Interviewer: We start with a 63-residue minibinder against Transportin-1.

Target: MPAALYNSMDKYLQGLFVLANDPVAEVRKLVCAAFVQLTEVLPSSIEPHLRNVMEYMLQVNKDPDEEVALEACEFWSAYCDAQLPPDNLKELLPRLIPVLLSNMAYADDDESLLDAEVVFC

Starting design: RIKEIFLELYIKIEDGSDDKEDLEEIIDEMEKLAKEYPEKNPKRFRTVVKLIKYVYLKDELKQ

Backbone model:
């Protein structure tokens, strides 16, 4: 690709990062979906920015909107399928795994315990 | 039980200690839990399993 086309991709990615902080959840979800698609189709386009994208997706998994957070899960799956470098991912996992699991453990255990331990006595 | 399994996973990952058989056992328990609660966030659970296999189990087996 000519250098001008590479500069266009970089401007596109910069635009996505600007919209990543948008207060509207639907915009944040669409930004994540764009990164997922780039990872699936053009993983080389994100490799120069890989750490920034990974840090962003970690924050998206913390998003209070569950649909946005689940879109970030699609990114991690695409990361593995595209065979992107595991070393960067390995460094992030101690931070990422608690984020991915905290929503599941909090919601399920608390409601199940309340149902099983109804106090009427 | 779910919290105990997650705690064991956190400790294994944070230590960098990677008894692959222990990680595989933890993953198997997590998959059983996902089947018991299919209406709860199965995508998050599957994502964790895939990440662990890709980073710790796949890489070790290839090397």

How does it sit?

Designer: Its third helix lies along the target's helices, with V48, L51 and V55 on a hydrophobic patch that includes target W76, L89, L93 and I97. Binder R44 and Y54 hydrogen-bond to the target backbone, K40, K43 and K50 form salt bridges, and the first helix adds packing. These structures and all changes in binding are predicted, not measured.

Interviewer: Does R1S/K3A retain less affinity than the start?

Designer: No, it is predicted to retain about the same. Binder position 1 has no stable contact either way, and position 3 goes from grazing target D109 and D110 to grazing L113. The start remains our working design, which only an improvement replaces.

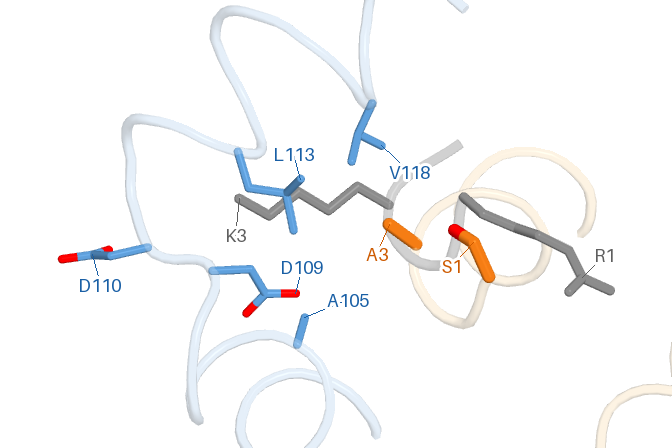
R1S/K3A with target D109, D110 and L113; old side chains are gray, new ones orange and target residues blue. Only one of the repeated predictions is pictured each time, with dashes for its possible hydrogen bonds; the description keeps to bonds found in a majority of the models.

Interviewer: Does E29K/L51M strengthen binding?

Designer: No, predicted binding stays about the same. Binder position 29 is off the interface, and methionine meets the same target residues as leucine, W76, L89, L93 and L96, suggesting that this pocket accepts either.

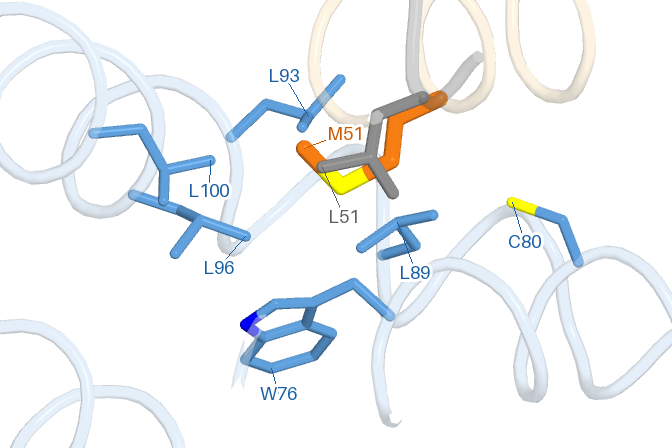
L51M with target W76, L89, L93 and L96.

Interviewer: Should I prioritize Y10G/I13M?

Designer: There is no particular reason to; computed binding is essentially unchanged. Glycine gives up tyrosine's packing on target I97, P98 and L101, while methionine keeps only I97. The contacts don't explain why those losses are tolerated.

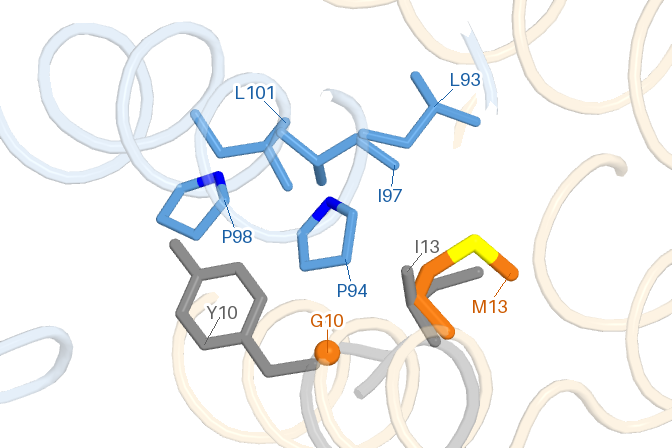
Y10G/I13M with target L93, P94, I97, P98 and L101.

Interviewer: Will Y10F/K43I/T47V/V48I let the binder engage more strongly?

Designer: No, about as strongly, by prediction. Binder I43 loses the salt bridge to target E74, and V47 leaves target W76. Binder F10 moves toward target L93 and P94, and I48 keeps valine's partners, so the hydrophobic face seems largely preserved.

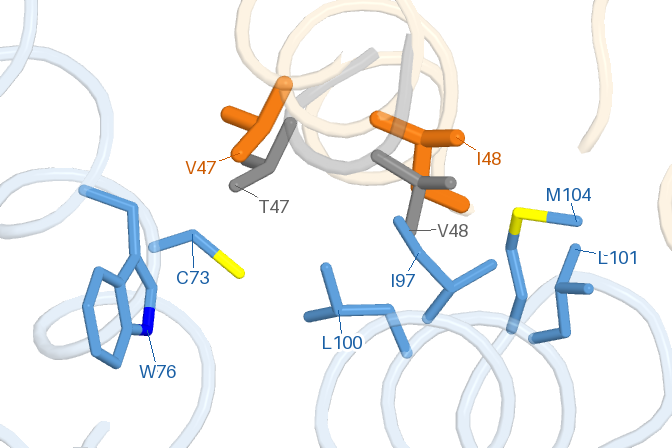
T47V/V48I with target C73, W76, I97, L100 and L101.

Interviewer: Is I2F/R44G/V55Y/K58H a favorable change?

Designer: No, it is predicted to be strongly unfavorable, and the binder cannot be placed reliably. Glycine removes the arginine that reaches the backbone of target V99 and L100, and may loosen the helix; tyrosine may crowd target L89 and L93. Neither explanation is isolated here.

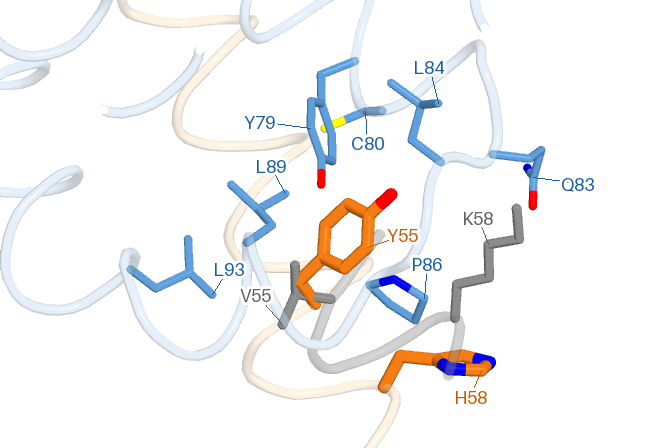
V55Y/K58H with target Q83, P86, L89 and L93.

Interviewer: Is R1S/K40P/K62N a stronger binder than the working design?

Designer: Yes, it is predicted to be stronger, and it becomes the working design. None of the new residues makes a lasting contact, and the salt bridge to target D108 disappears, though binder Y10 gains target L93 and P94. Proline may stabilize the start of the third helix, but the contacts leave the cause open.

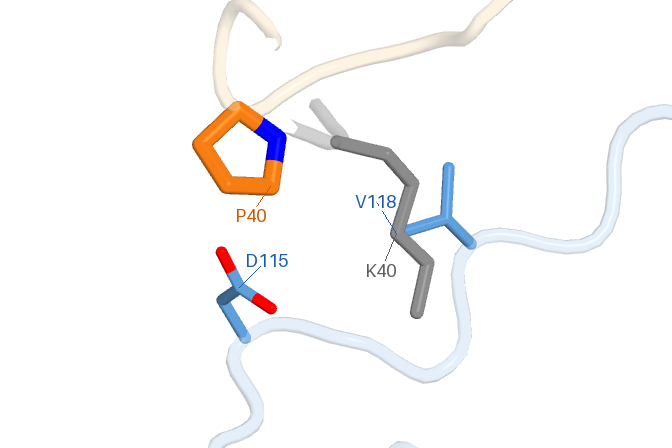
K40P with target D115 and V118, the old binder overlaid on the new pose.

Interviewer: Does E39S/L51F/Y54L retain less affinity?

Designer: Yes, its predicted affinity is lower. Binder F51 reaches further, to target Y79 and C80, but the pose shifts. Leucine at 54 loses tyrosine's packing on those residues and its hydrogen bonds to the backbone of target Q83 and L84. The missing tyrosine or the bulkier pocket residue could be responsible.

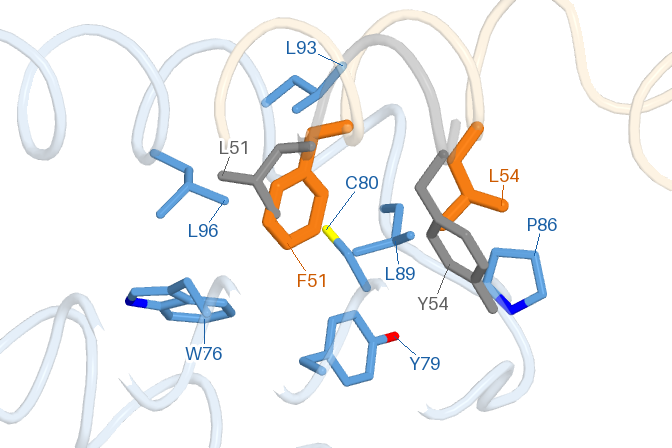
L51F/Y54L with target W76, Y79, C80, P86 and L89.

Interviewer: Does S1L/Y10S/P40G strengthen binding?

Designer: No, modelled binding gets weaker. Serine loses the packing on target L93, P94 and I97, and the binder moves. Since an earlier mutant tolerates glycine at 10, replacing rigid P40 with flexible glycine may matter too.

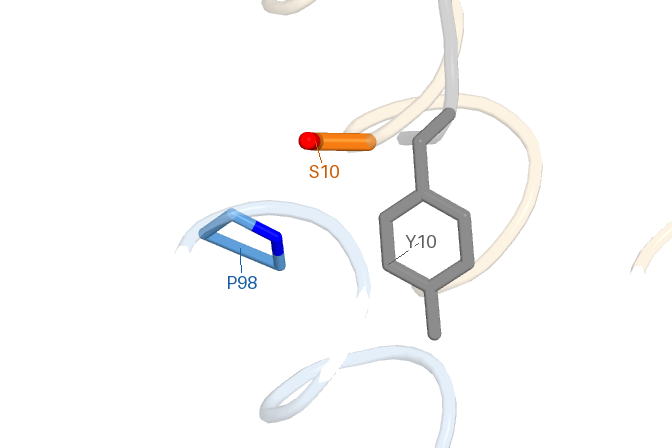
Y10S with target P98, the old binder overlaid on the new pose.

Interviewer: Should I prioritize I2K/R44L/V48F/K50H?

Designer: No, deprioritize it; predicted binding falls. Leucine cannot reproduce arginine's hydrogen bonds to the target backbone. Binder F48 loses target L100 and L101, perhaps because its ring fits poorly, and H50 loses the salt bridge to target D81. Any of these could contribute.

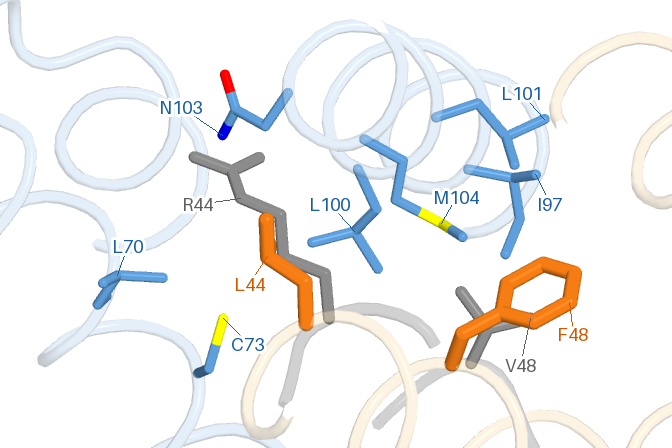
R44L/V48F with target L70, I97, L100, L101 and N103.

Interviewer: Will K3H/K43N/K50H/I52M engage the target more strongly?

Designer: No, it is expected to engage about as strongly. Binder position 3 trades target A105 for M104, and M52 adds target L93. The salt bridges to target E74 and D81 both vanish, suggesting that they are dispensable or offset by the new packing.

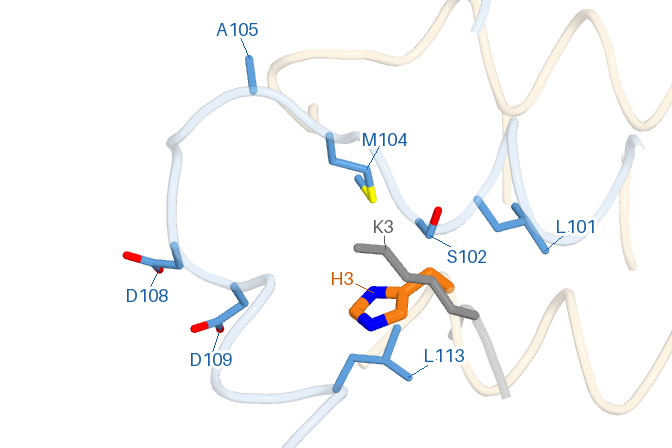
K3H with target L101, M104 and A105.

Interviewer: Is E8Q/K12L/L23Y/T47V favorable?

Designer: It is neutral in the predictions. Of these binder positions, only 47 steadily touches the target, where valine keeps C73 but loses W76 and L100. The pose shifts and the binder's first helix repacks, possibly compensating.

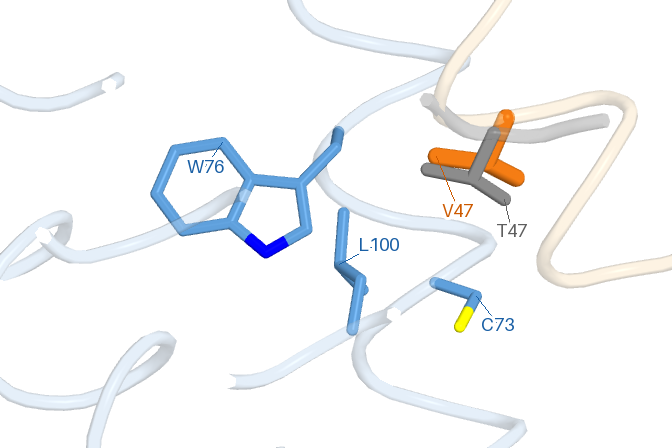
T47V with target C73, W76 and L100.

Interviewer: Is M30A/L51M a stronger binder?

Designer: No, it is predicted to be weaker. Binder M51 adds target C80, but the pose changes and binder R44 loses its hydrogen bonds to the target backbone. Given the earlier tolerance of L51M, M30A may be disturbing the binder's own packing.

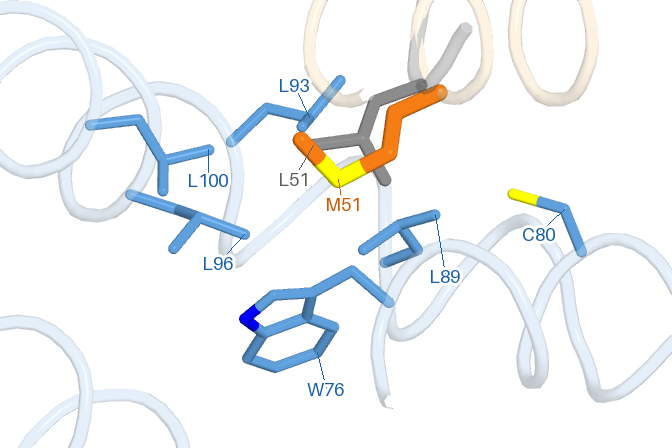
L51M with target W76, C80, L89, L93 and L96.

Interviewer: Does L33Y/K43R/L51M/L61F retain less affinity?

Designer: No, it is predicted to hold more, and all four mutations carry forward. In a shifted pose, binder M51 and F61 both gain target C80, R43 keeps the salt bridge to target E74, and Y33 makes no stable contact. Broader hydrophobic coverage may help, but L51M has now accompanied every kind of outcome and cannot take the credit alone.

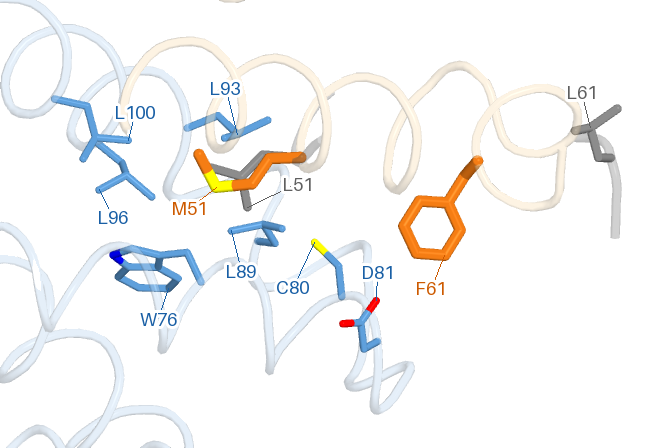
L51M/L61F with target W76, C80, D81 and L93.

Interviewer: Does Y37H/F45V strengthen binding?

Designer: Yes, it strengthens predicted binding and joins the working design. Histidine eases away from target D108, and valine keeps M104 while releasing L101. Binder F6 gains target I97 and L100, so the smaller side chains may let the first helix settle closer.

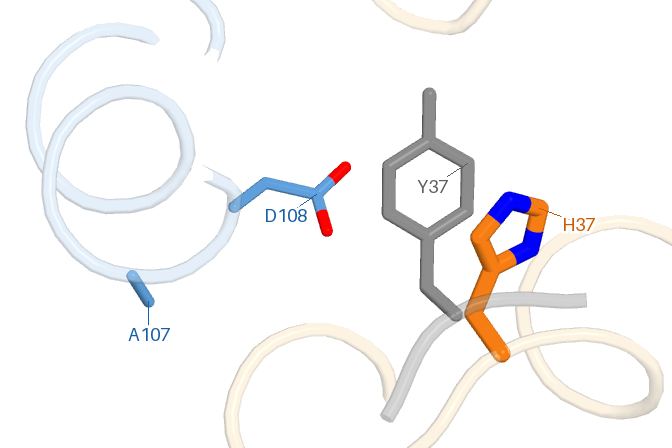
Y37H with target A107 and D108.

Interviewer: Should I prioritize K3A/E8Q/T47V?

Designer: Not particularly; expected binding is about the same. Binder A3 meets target L113, V47 adds target W76 and S77, and Q8 stays off the interface. These small nonpolar contacts apparently add little.

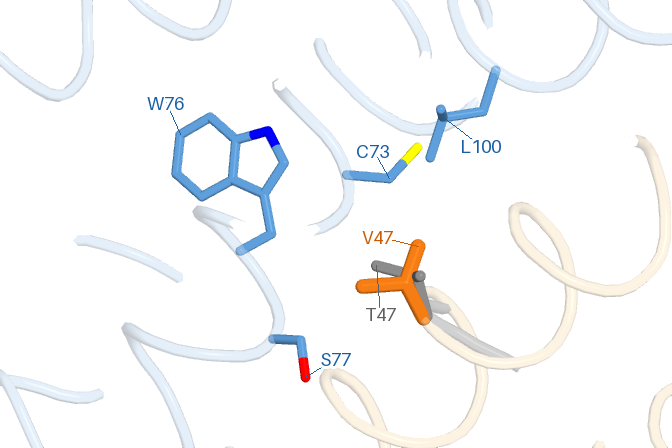
T47V with target C73, W76, S77 and L100.

Interviewer: Will K3A/E14R/T47V engage more strongly?

Designer: No, about as strongly in the model. Alanine and valine make the same contacts as in the previous mutant, while binder position 14 loses target P94, a contact that seems unimportant.

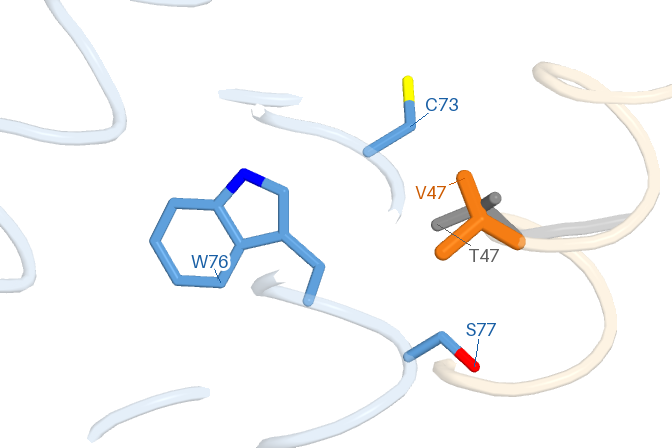
T47V with target C73, W76 and S77.

Interviewer: Is N41V/R44Y/V45T/Y56R favorable?

Designer: No, predicted binding is far weaker. Binder Y44 hydrogen-bonds to target N103 but forfeits the salt bridge that arginine now makes with target E66. Binder V41 keeps target M104, polar T45 only brushes it, and R56 puts positive charge beside target K90. Lost attraction, poorer packing and repulsion plausibly combine.

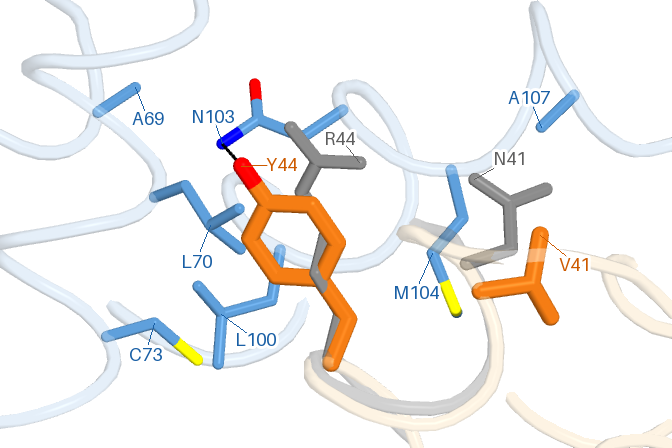
N41V/R44Y with target L70, C73, N103 and M104.

Interviewer: Is K3G/R44Y/V45I/K50L a stronger binder?

Designer: No, it is computed to be weaker. Packing at the mutated positions largely survives, but the salt bridges to target E66 and D81 go. An earlier mutant loses the D81 bridge without penalty, making R44Y the likelier cause.

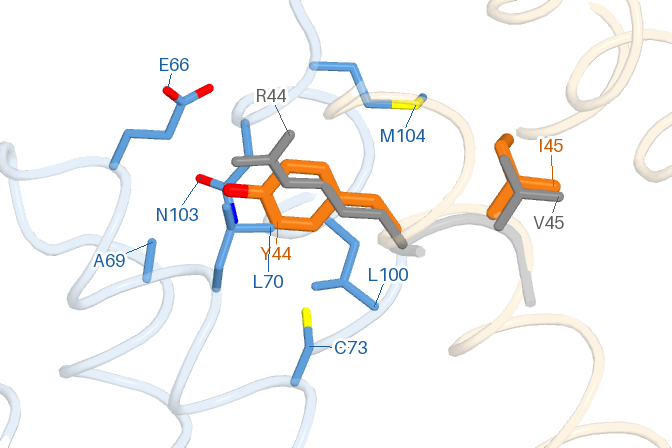
R44Y/V45I with target E66, L70, N103 and M104.

Interviewer: Which design comes out best?

Designer: The one carrying R1S/L33Y/Y37H/K40P/K43R/F45V/L51M/L61F/K62N. It is predicted to bind far better than the start, with a confidently modelled interface.

Its sequence: SIKEIFLELYIKIEDGSDDKEDLEEIIDEMEKYAKEHPEPNPRRVRTVVKMIKYVYLKDEFNQ

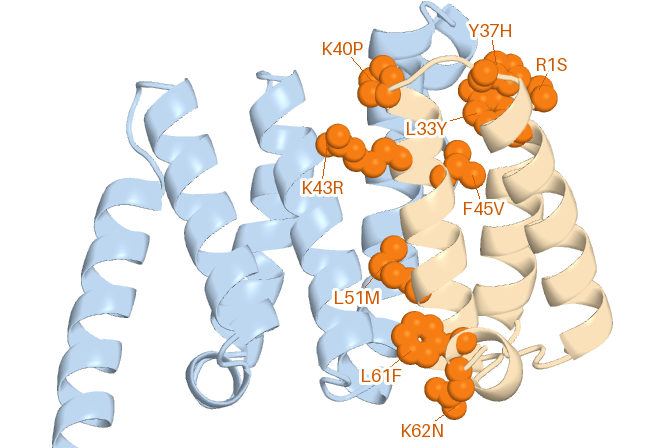
The whole final complex, with the target pale blue, the binder pale orange and side chains that differ from the start as orange spheres.

Interviewer: What does this target want from a binder?

Designer: The predictions favor a hydrophobic center with polar anchors. That means methionine or leucine at binder position 51, against target W76, L89, L93 and L96, and tyrosine at 54 to pack and hydrogen-bond to the backbone. Binder F6 covers the target from I97 to M104. Keep arginine at 44, where it can reach target E66; every mutant replacing it fares worse, though none changes it alone.

They also favor combinations with proline at binder position 40, a smaller nonpolar residue at 45 and phenylalanine at 61 against target C80. The salt bridges from positions 43 and 50 look more negotiable, and 47 accepts threonine or valine. Avoid combinations that put bulky aromatics at 48, 51 or 55, remove Y54, shrink binder M30, or bring positive charge beside target K90.